An arginine projected from a helix of the target, a PRD domain-containing protein from Clostridium butyricum, and in the starting model two aspartates of a nanobody binder were paired with it. All structures and binding outcomes here came from computational prediction, and none was measured.

Target sequence: MNTRKKLNNSIYITLTDHINTLLERAATNAYVKNTMLWDIKRIYRDEFKIARDVVCRINERLGSNFDDNEAASITMHIVNAELETNMKTAVDITKTMTDILNIVKYHFKIIYDEECLSYYRFVTHLLFFTQRVFNSKTYTNDKETDLFDMVKEKYSEMYKCTLKIKEFLYDEYNYDLEDEECLYLTIHIAKVVRESKSL

Starting nanobody, numbered sequentially along the chain: QVQLQESGGGLVQAGGSLRLSCAVSGIDIDDFNMYWYRQAPGKQRELVAIITIDDVTFYADSAKGRFTISRDNTKNTVYLQMDNLKPEDTAVYYCNARAWNNNYWGQGTQVTVSS

That arginine was the target's Arg121, met by the binder's Asp28 and Asp30 in CDR1. The binder's CDR2 lay across the target's Leu147, Met150, Tyr155 and Ile187, while Trp100 in CDR3 rested among helical residues including His125, Tyr184 and His188. Each round made swaps in the working design, the best so far, and was judged against it.

Round 1 changed Asp31 to Tyr, Phe58 to Tyr and Asn101 to Glu, and was predicted to weaken binding greatly. In CDR1, Tyr31 still touched the target's Arg121 but lost the aspartate's hydrogen bond to His125. In CDR2, Tyr58 kept only Met150 of the phenylalanine's partners, and in CDR3, Glu101 gave up a hydrogen bond to the target's Arg132. Any of these losses could have contributed, and the swaps were dropped.

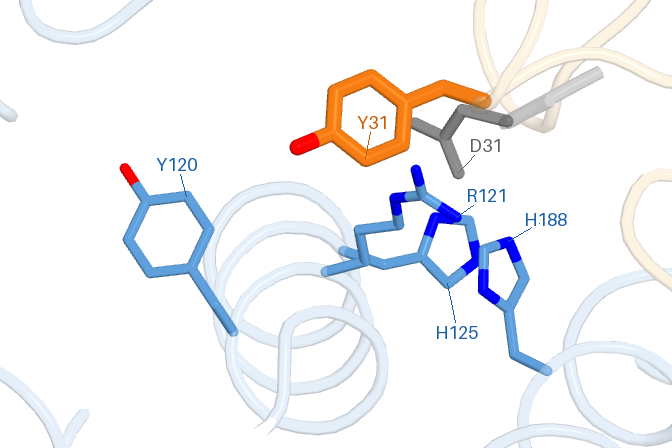
Asp31 to Tyr near the target's Arg121 and His125, with the old side chain gray, the new one orange and target residues blue. Only one of the repeated predictions is pictured each time, with dashes for its possible hydrogen bonds; a bond that most other predictions lack is treated as absent in the text.

In round 2, Ala99 to Phe and Trp100 to Leu made the modelled interface deteriorate sharply. Phe99 reached the target's His125, Tyr184 and His188, where alanine had made little contact. Leu100, however, let go of Phe122, Leu126, Leu185 and His188 and turned toward the target's Tyr139 loop, while the binder's Asp31 lost His125. Leucine may have been too small to stand in for the broad indole ring. Neither swap was kept.

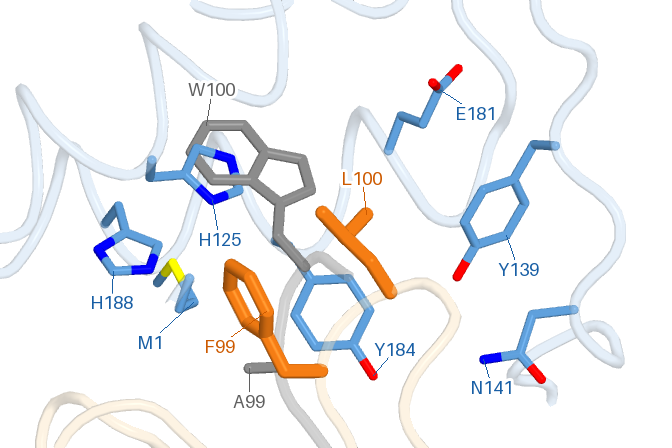
Trp100 to Leu and Ala99 to Phe, with the target's His125, Tyr139, Tyr184 and His188.

Round 3 tried Phe58 to Met alone, and predicted binding was essentially unchanged. The methionine kept the target's Met150 and Lys154 and exchanged Leu147 for Val151. One hydrophobic contact had apparently replaced another of similar worth, and the working design retained phenylalanine.

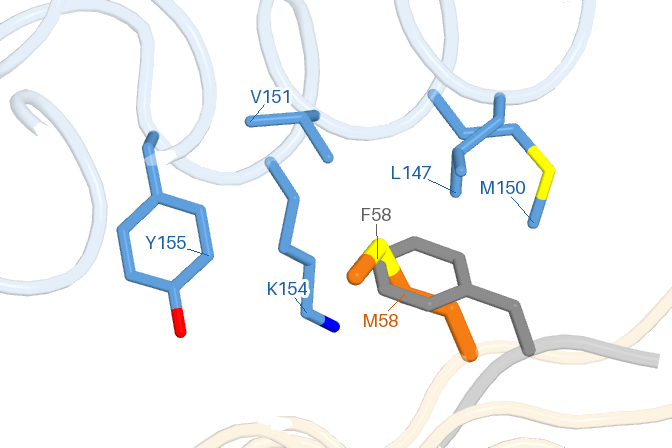
Phe58 to Met beside the target's Leu147, Met150, Val151 and Lys154.

Asp28 to Leu, Tyr35 to Phe and Asn102 to Leu, in round 4, were predicted to destabilize the complex. Leu28 could not continue the salt bridge to the target's Arg121. Phe35, lacking a hydroxyl, lost the hydrogen bond to Glu144 and leaned on Leu147 instead. Position 102 had no lasting contact in either form, so the polar losses in CDR1 seemed the likelier cause. The swaps were discarded.

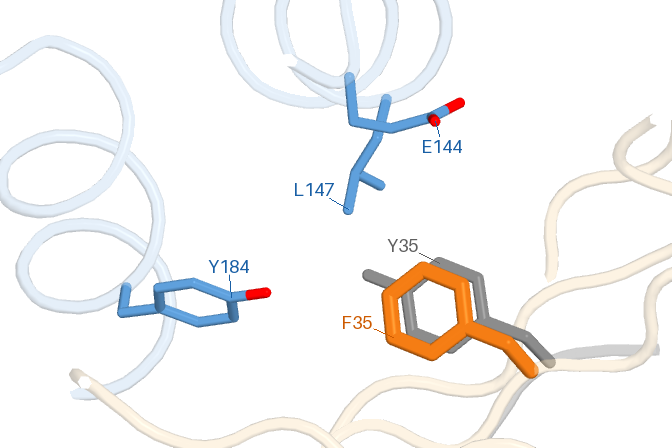
Tyr35 to Phe with the target's Glu144, Leu147 and Tyr184.

Round 5 combined Ile50 to Leu, Asp54 to Ile and Arg98 to Lys, and the modelled interface improved. Leu50 stayed on the target's Leu147, and Lys98 preserved the salt bridge to Glu144. The larger change was at CDR2 position 54, which traded a salt bridge with Arg194 for packing against Tyr155, Ala190, Lys191 and Arg194. Lysine and arginine have long hydrocarbon stems that can suit a nonpolar neighbor. The binder's Asp30 also gained a salt bridge to Lys191. No swap could be credited alone, and all three entered the working design.

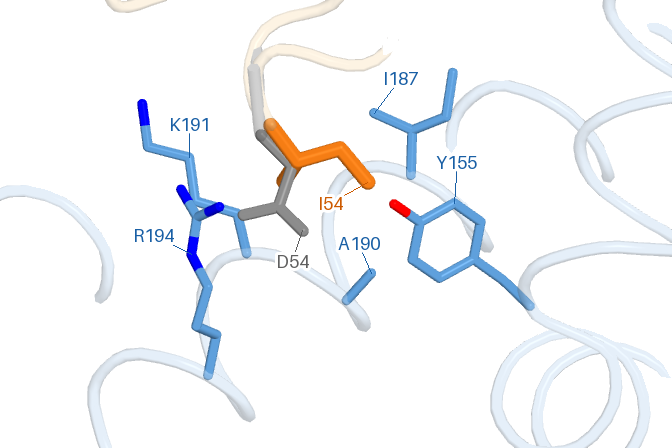
Asp54 to Ile among the target's Tyr155, Ala190, Lys191 and Arg194.

Round 6 returned to Phe58 to Met, which this time was predicted to strengthen binding. In the current design the phenylalanine touched the target's Asp146 and Met150, and methionine held both while adding Leu147. The binder's Thr52 also settled against Leu147, and Ile54 reached Ile187. The flexible side chain perhaps fitted the altered CDR2 better, which would explain why the same swap had been neutral earlier. Met58 was carried forward.

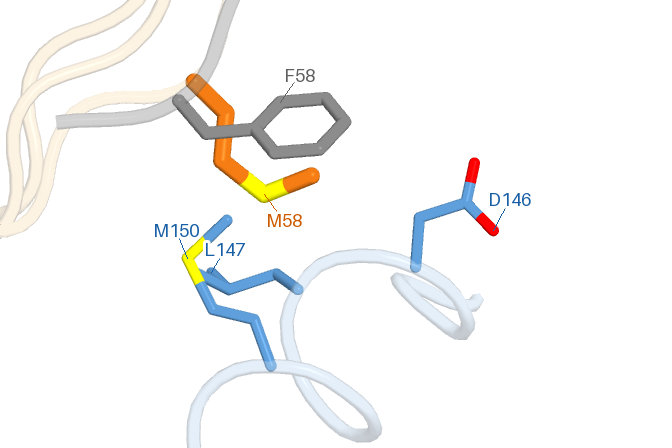
Phe58 to Met with the target's Asp146, Leu147 and Met150.

With Phe32 to Tyr in round 7, the modelled interface neither improved nor deteriorated appreciably. Neither ring made steady contact from this CDR1 position, although the binder's Asn101 picked up a hydrogen bond to the backbone of the target's His125. Phe32 stayed.

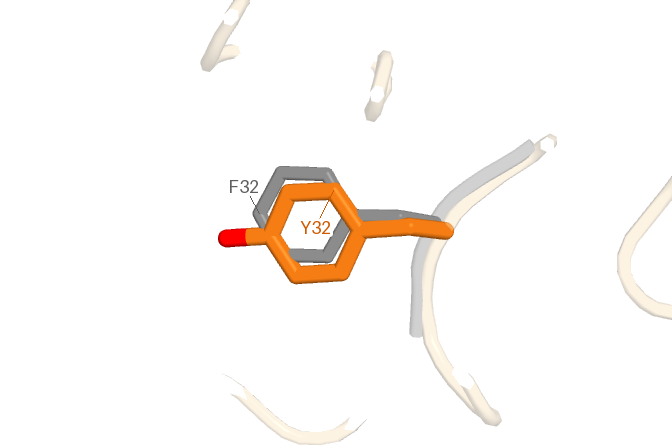
Phe32 to Tyr, with no target residue near enough to be drawn.

Round 8 brought Tyr35 to Val, Ile54 to Leu and Trp100 to Ala, and was predicted to destabilize the complex severely. The nanobody could no longer be placed reliably, so there were no new contacts to compare. Tyr35 had bonded to the target's Glu144, and Trp100 had covered His125, Leu126, Phe129, Tyr184 and Leu185. Removing both rings was probably more disruptive than reshaping residue 54, though the effects could not be separated. Nothing was retained.

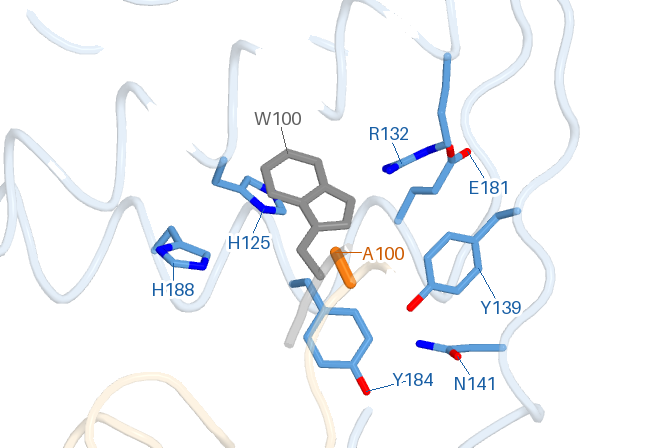
Trp100 to Ala near the target's His125, Arg132, Tyr184 and His188.

Asp28 to Tyr, the only swap in round 9, was predicted to weaken binding. The tyrosine lay against the target's Arg121 but could not pair with its charge, and the binder's Asp30 lost its salt bridge to Lys191. Together with the earlier leucine, this suggested that position 28 needed the negative charge itself. The aspartate remained.

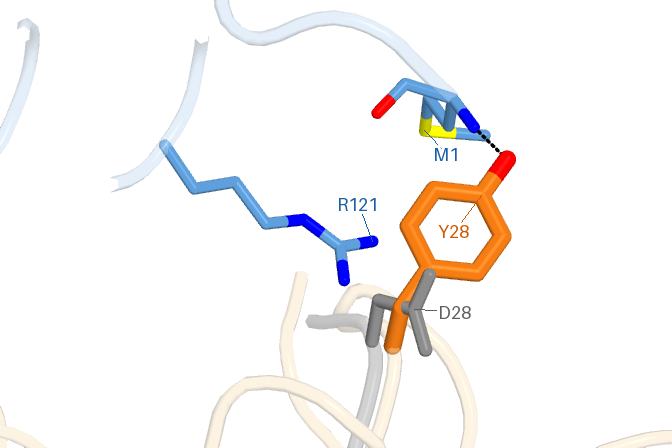
Asp28 to Tyr beside the target's Met1 and Arg121.

Round 10 changed Asn103 to Ser and left predicted binding about level. Neither side chain at this CDR3 position engaged the target consistently, so there was apparently little to gain or lose. The working design kept asparagine.

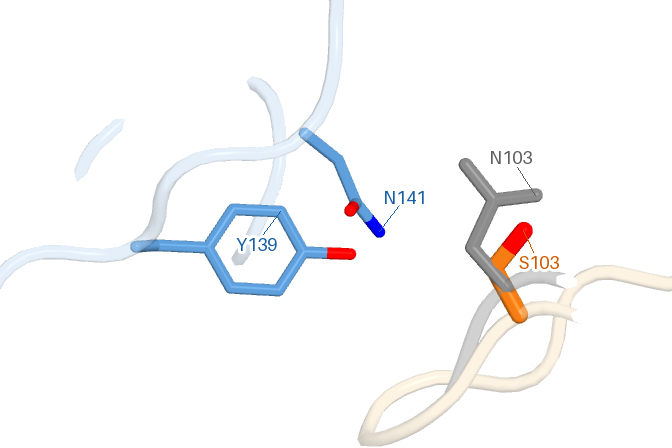
Asn103 to Ser near the target's Tyr139 and Asn141.

After Asp30 to Ser and Asn101 to Pro in round 11, the modelled interface deteriorated greatly. Ser30 still hydrogen-bonded to the target's Arg121 and, through the backbone, to Lys191, but both salt bridges were gone. Pro101 merely grazed Phe128, whereas asparagine had bonded to His125 and Arg132. The binder's Asp31 and Trp100 also slipped off His125. Lost charge and a stiffened CDR3 were both plausible causes, and the pair was rejected.

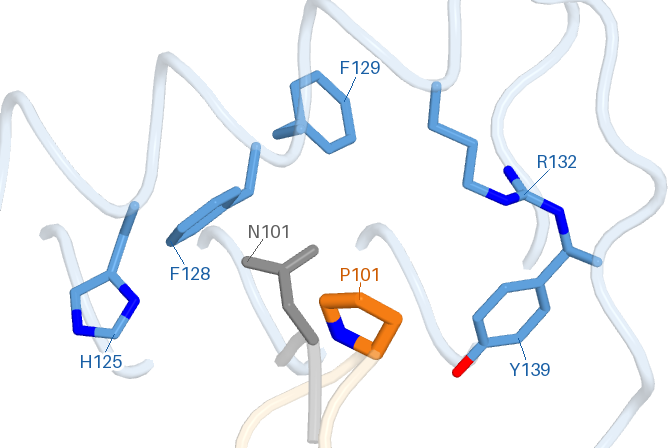
Asn101 to Pro with the target's His125, Phe128 and Arg132.

Round 12 paired Ala99 to Met with Asn102 to Asp, and was predicted to stabilize the complex. Met99 packed against the target's Tyr184 and His188, extending well beyond alanine's faint contacts. Position 102, previously unengaged, formed a backbone hydrogen bond to Asn141. The binder's Lys98 gained a salt bridge to Asp142 and its Asp31 one to Arg121, although Trp100 eased away from His125 and Leu126. CDR3 seemed to have gained a closer hold on the target's loop while filling space beside the helix. Both swaps joined the working design.

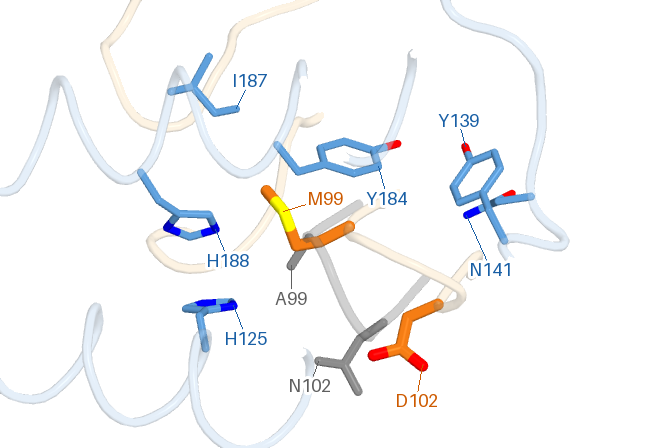
Ala99 to Met and Asn102 to Asp, with the target's Asn141, Tyr184 and His188.

Leu50 to Pro and Met99 to Arg, in round 13, were predicted to weaken binding substantially. Pro50 still met the target's Leu147, but the binder's Met58 lost Met150. Arg99 abandoned the packing on Tyr184 and His188, and Lys98 parted from Asp142. Proline may have distorted the base of CDR2, and a charged group may have suited methionine's niche poorly. Both were set aside.

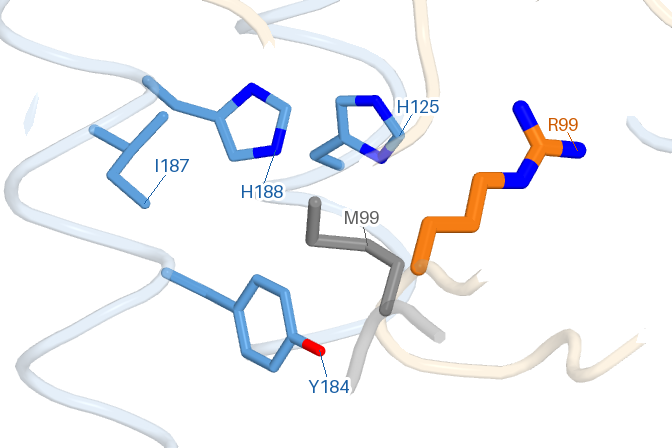
Met99 to Arg near the target's His125, Tyr184 and His188.

Round 14 introduced Asn33 to Ile, Ile54 to Asp and Asn101 to Ile, and the modelled interface deteriorated. In CDR1, Ile33 added packing on the target's Leu147, Tyr184 and Ile187. Asp54 recovered its salt bridge to Arg194 but surrendered Tyr155, Ile187, Ala190 and Lys191. Ile101 remained against Tyr139 and Thr140 without asparagine's hydrogen bonds to Thr138 and Thr140. These losses presumably outweighed the gain, and the working design stood.

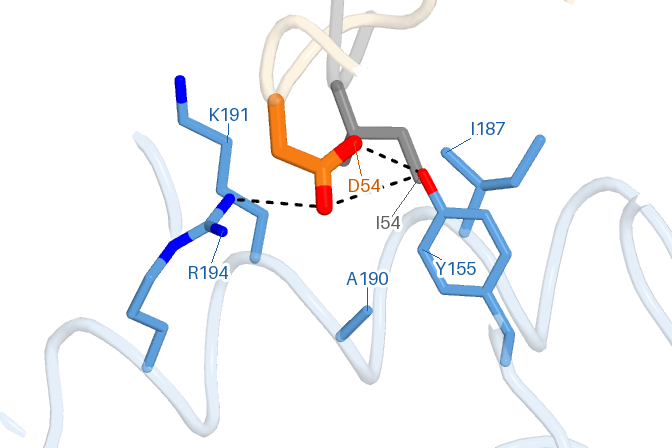
Ile54 to Asp among the target's Tyr155, Ile187, Lys191 and Arg194.

In round 15, Thr52 to Ile and Val56 to Thr made no real difference to predicted binding. Ile52 touched the target's Leu147 as threonine had. Thr56 kept Met150, added Lys154 and replaced packing on Tyr155 with a hydrogen bond. These similarly branched CDR2 side chains appeared to be an even trade, and were not adopted.

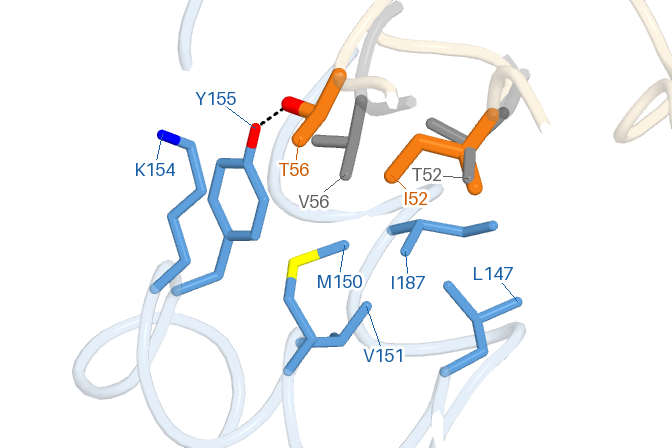
Val56 to Thr and Thr52 to Ile, with the target's Leu147, Met150, Lys154 and Tyr155.

The best design overall was the one from round 12, carrying Leu50, Ile54, Met58, Lys98, Met99 and Asp102. It was predicted to bind far more strongly than the starting nanobody, with a confidently modelled interface.

Final sequence: QVQLQESGGGLVQAGGSLRLSCAVSGIDIDDFNMYWYRQAPGKQRELVALITIIDVTMYADSAKGRFTISRDNTKNTVYLQMDNLKPEDTAVYYCNAKMWNDNYWGQGTQVTVSS

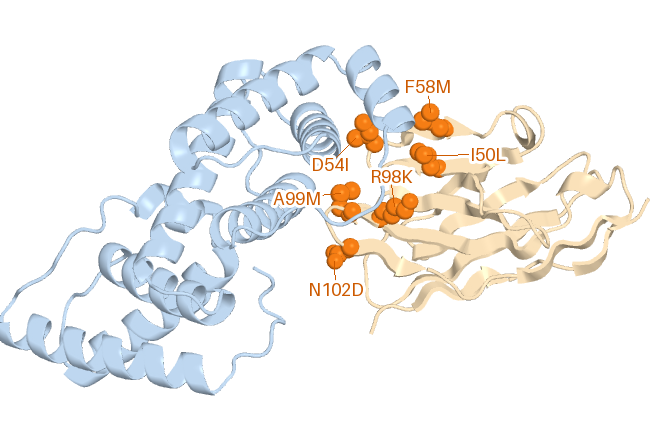
The final complex, with the target pale blue, the binder pale orange and side chains differing from the start as orange spheres.

Against this target, the predictions favored an acidic CDR1, with binder aspartates at 28, 30 and 31 facing the target's Arg121, Lys191 and His125. Only Asp28 was tested alone among these. They also favored the hydroxyl of Tyr35 and a positive charge at 98 opposite the target's Glu144. In CDR2 they favored nonpolar side chains, with Ile53 and Ile54 against the Ile187 to Arg194 stretch, and Leu50 and Met58 on the Leu147 and Met150 patch. In CDR3 they favored the large ring of Trp100 and the uncharged Met99 against the target's Tyr184 and His188, with Asn101 and the backbone at 102 hydrogen-bonding to the Thr138 to Asn141 loop.

Binder positions 32, 52, 56 and 103 tolerated the modest changes tried. The predictions argued against removing the CDR1 charges, shrinking Tyr35 or Trp100, placing a charge at 54 or 99, replacing Asn101, or putting proline at 50, although most of that evidence came from swaps made in combination.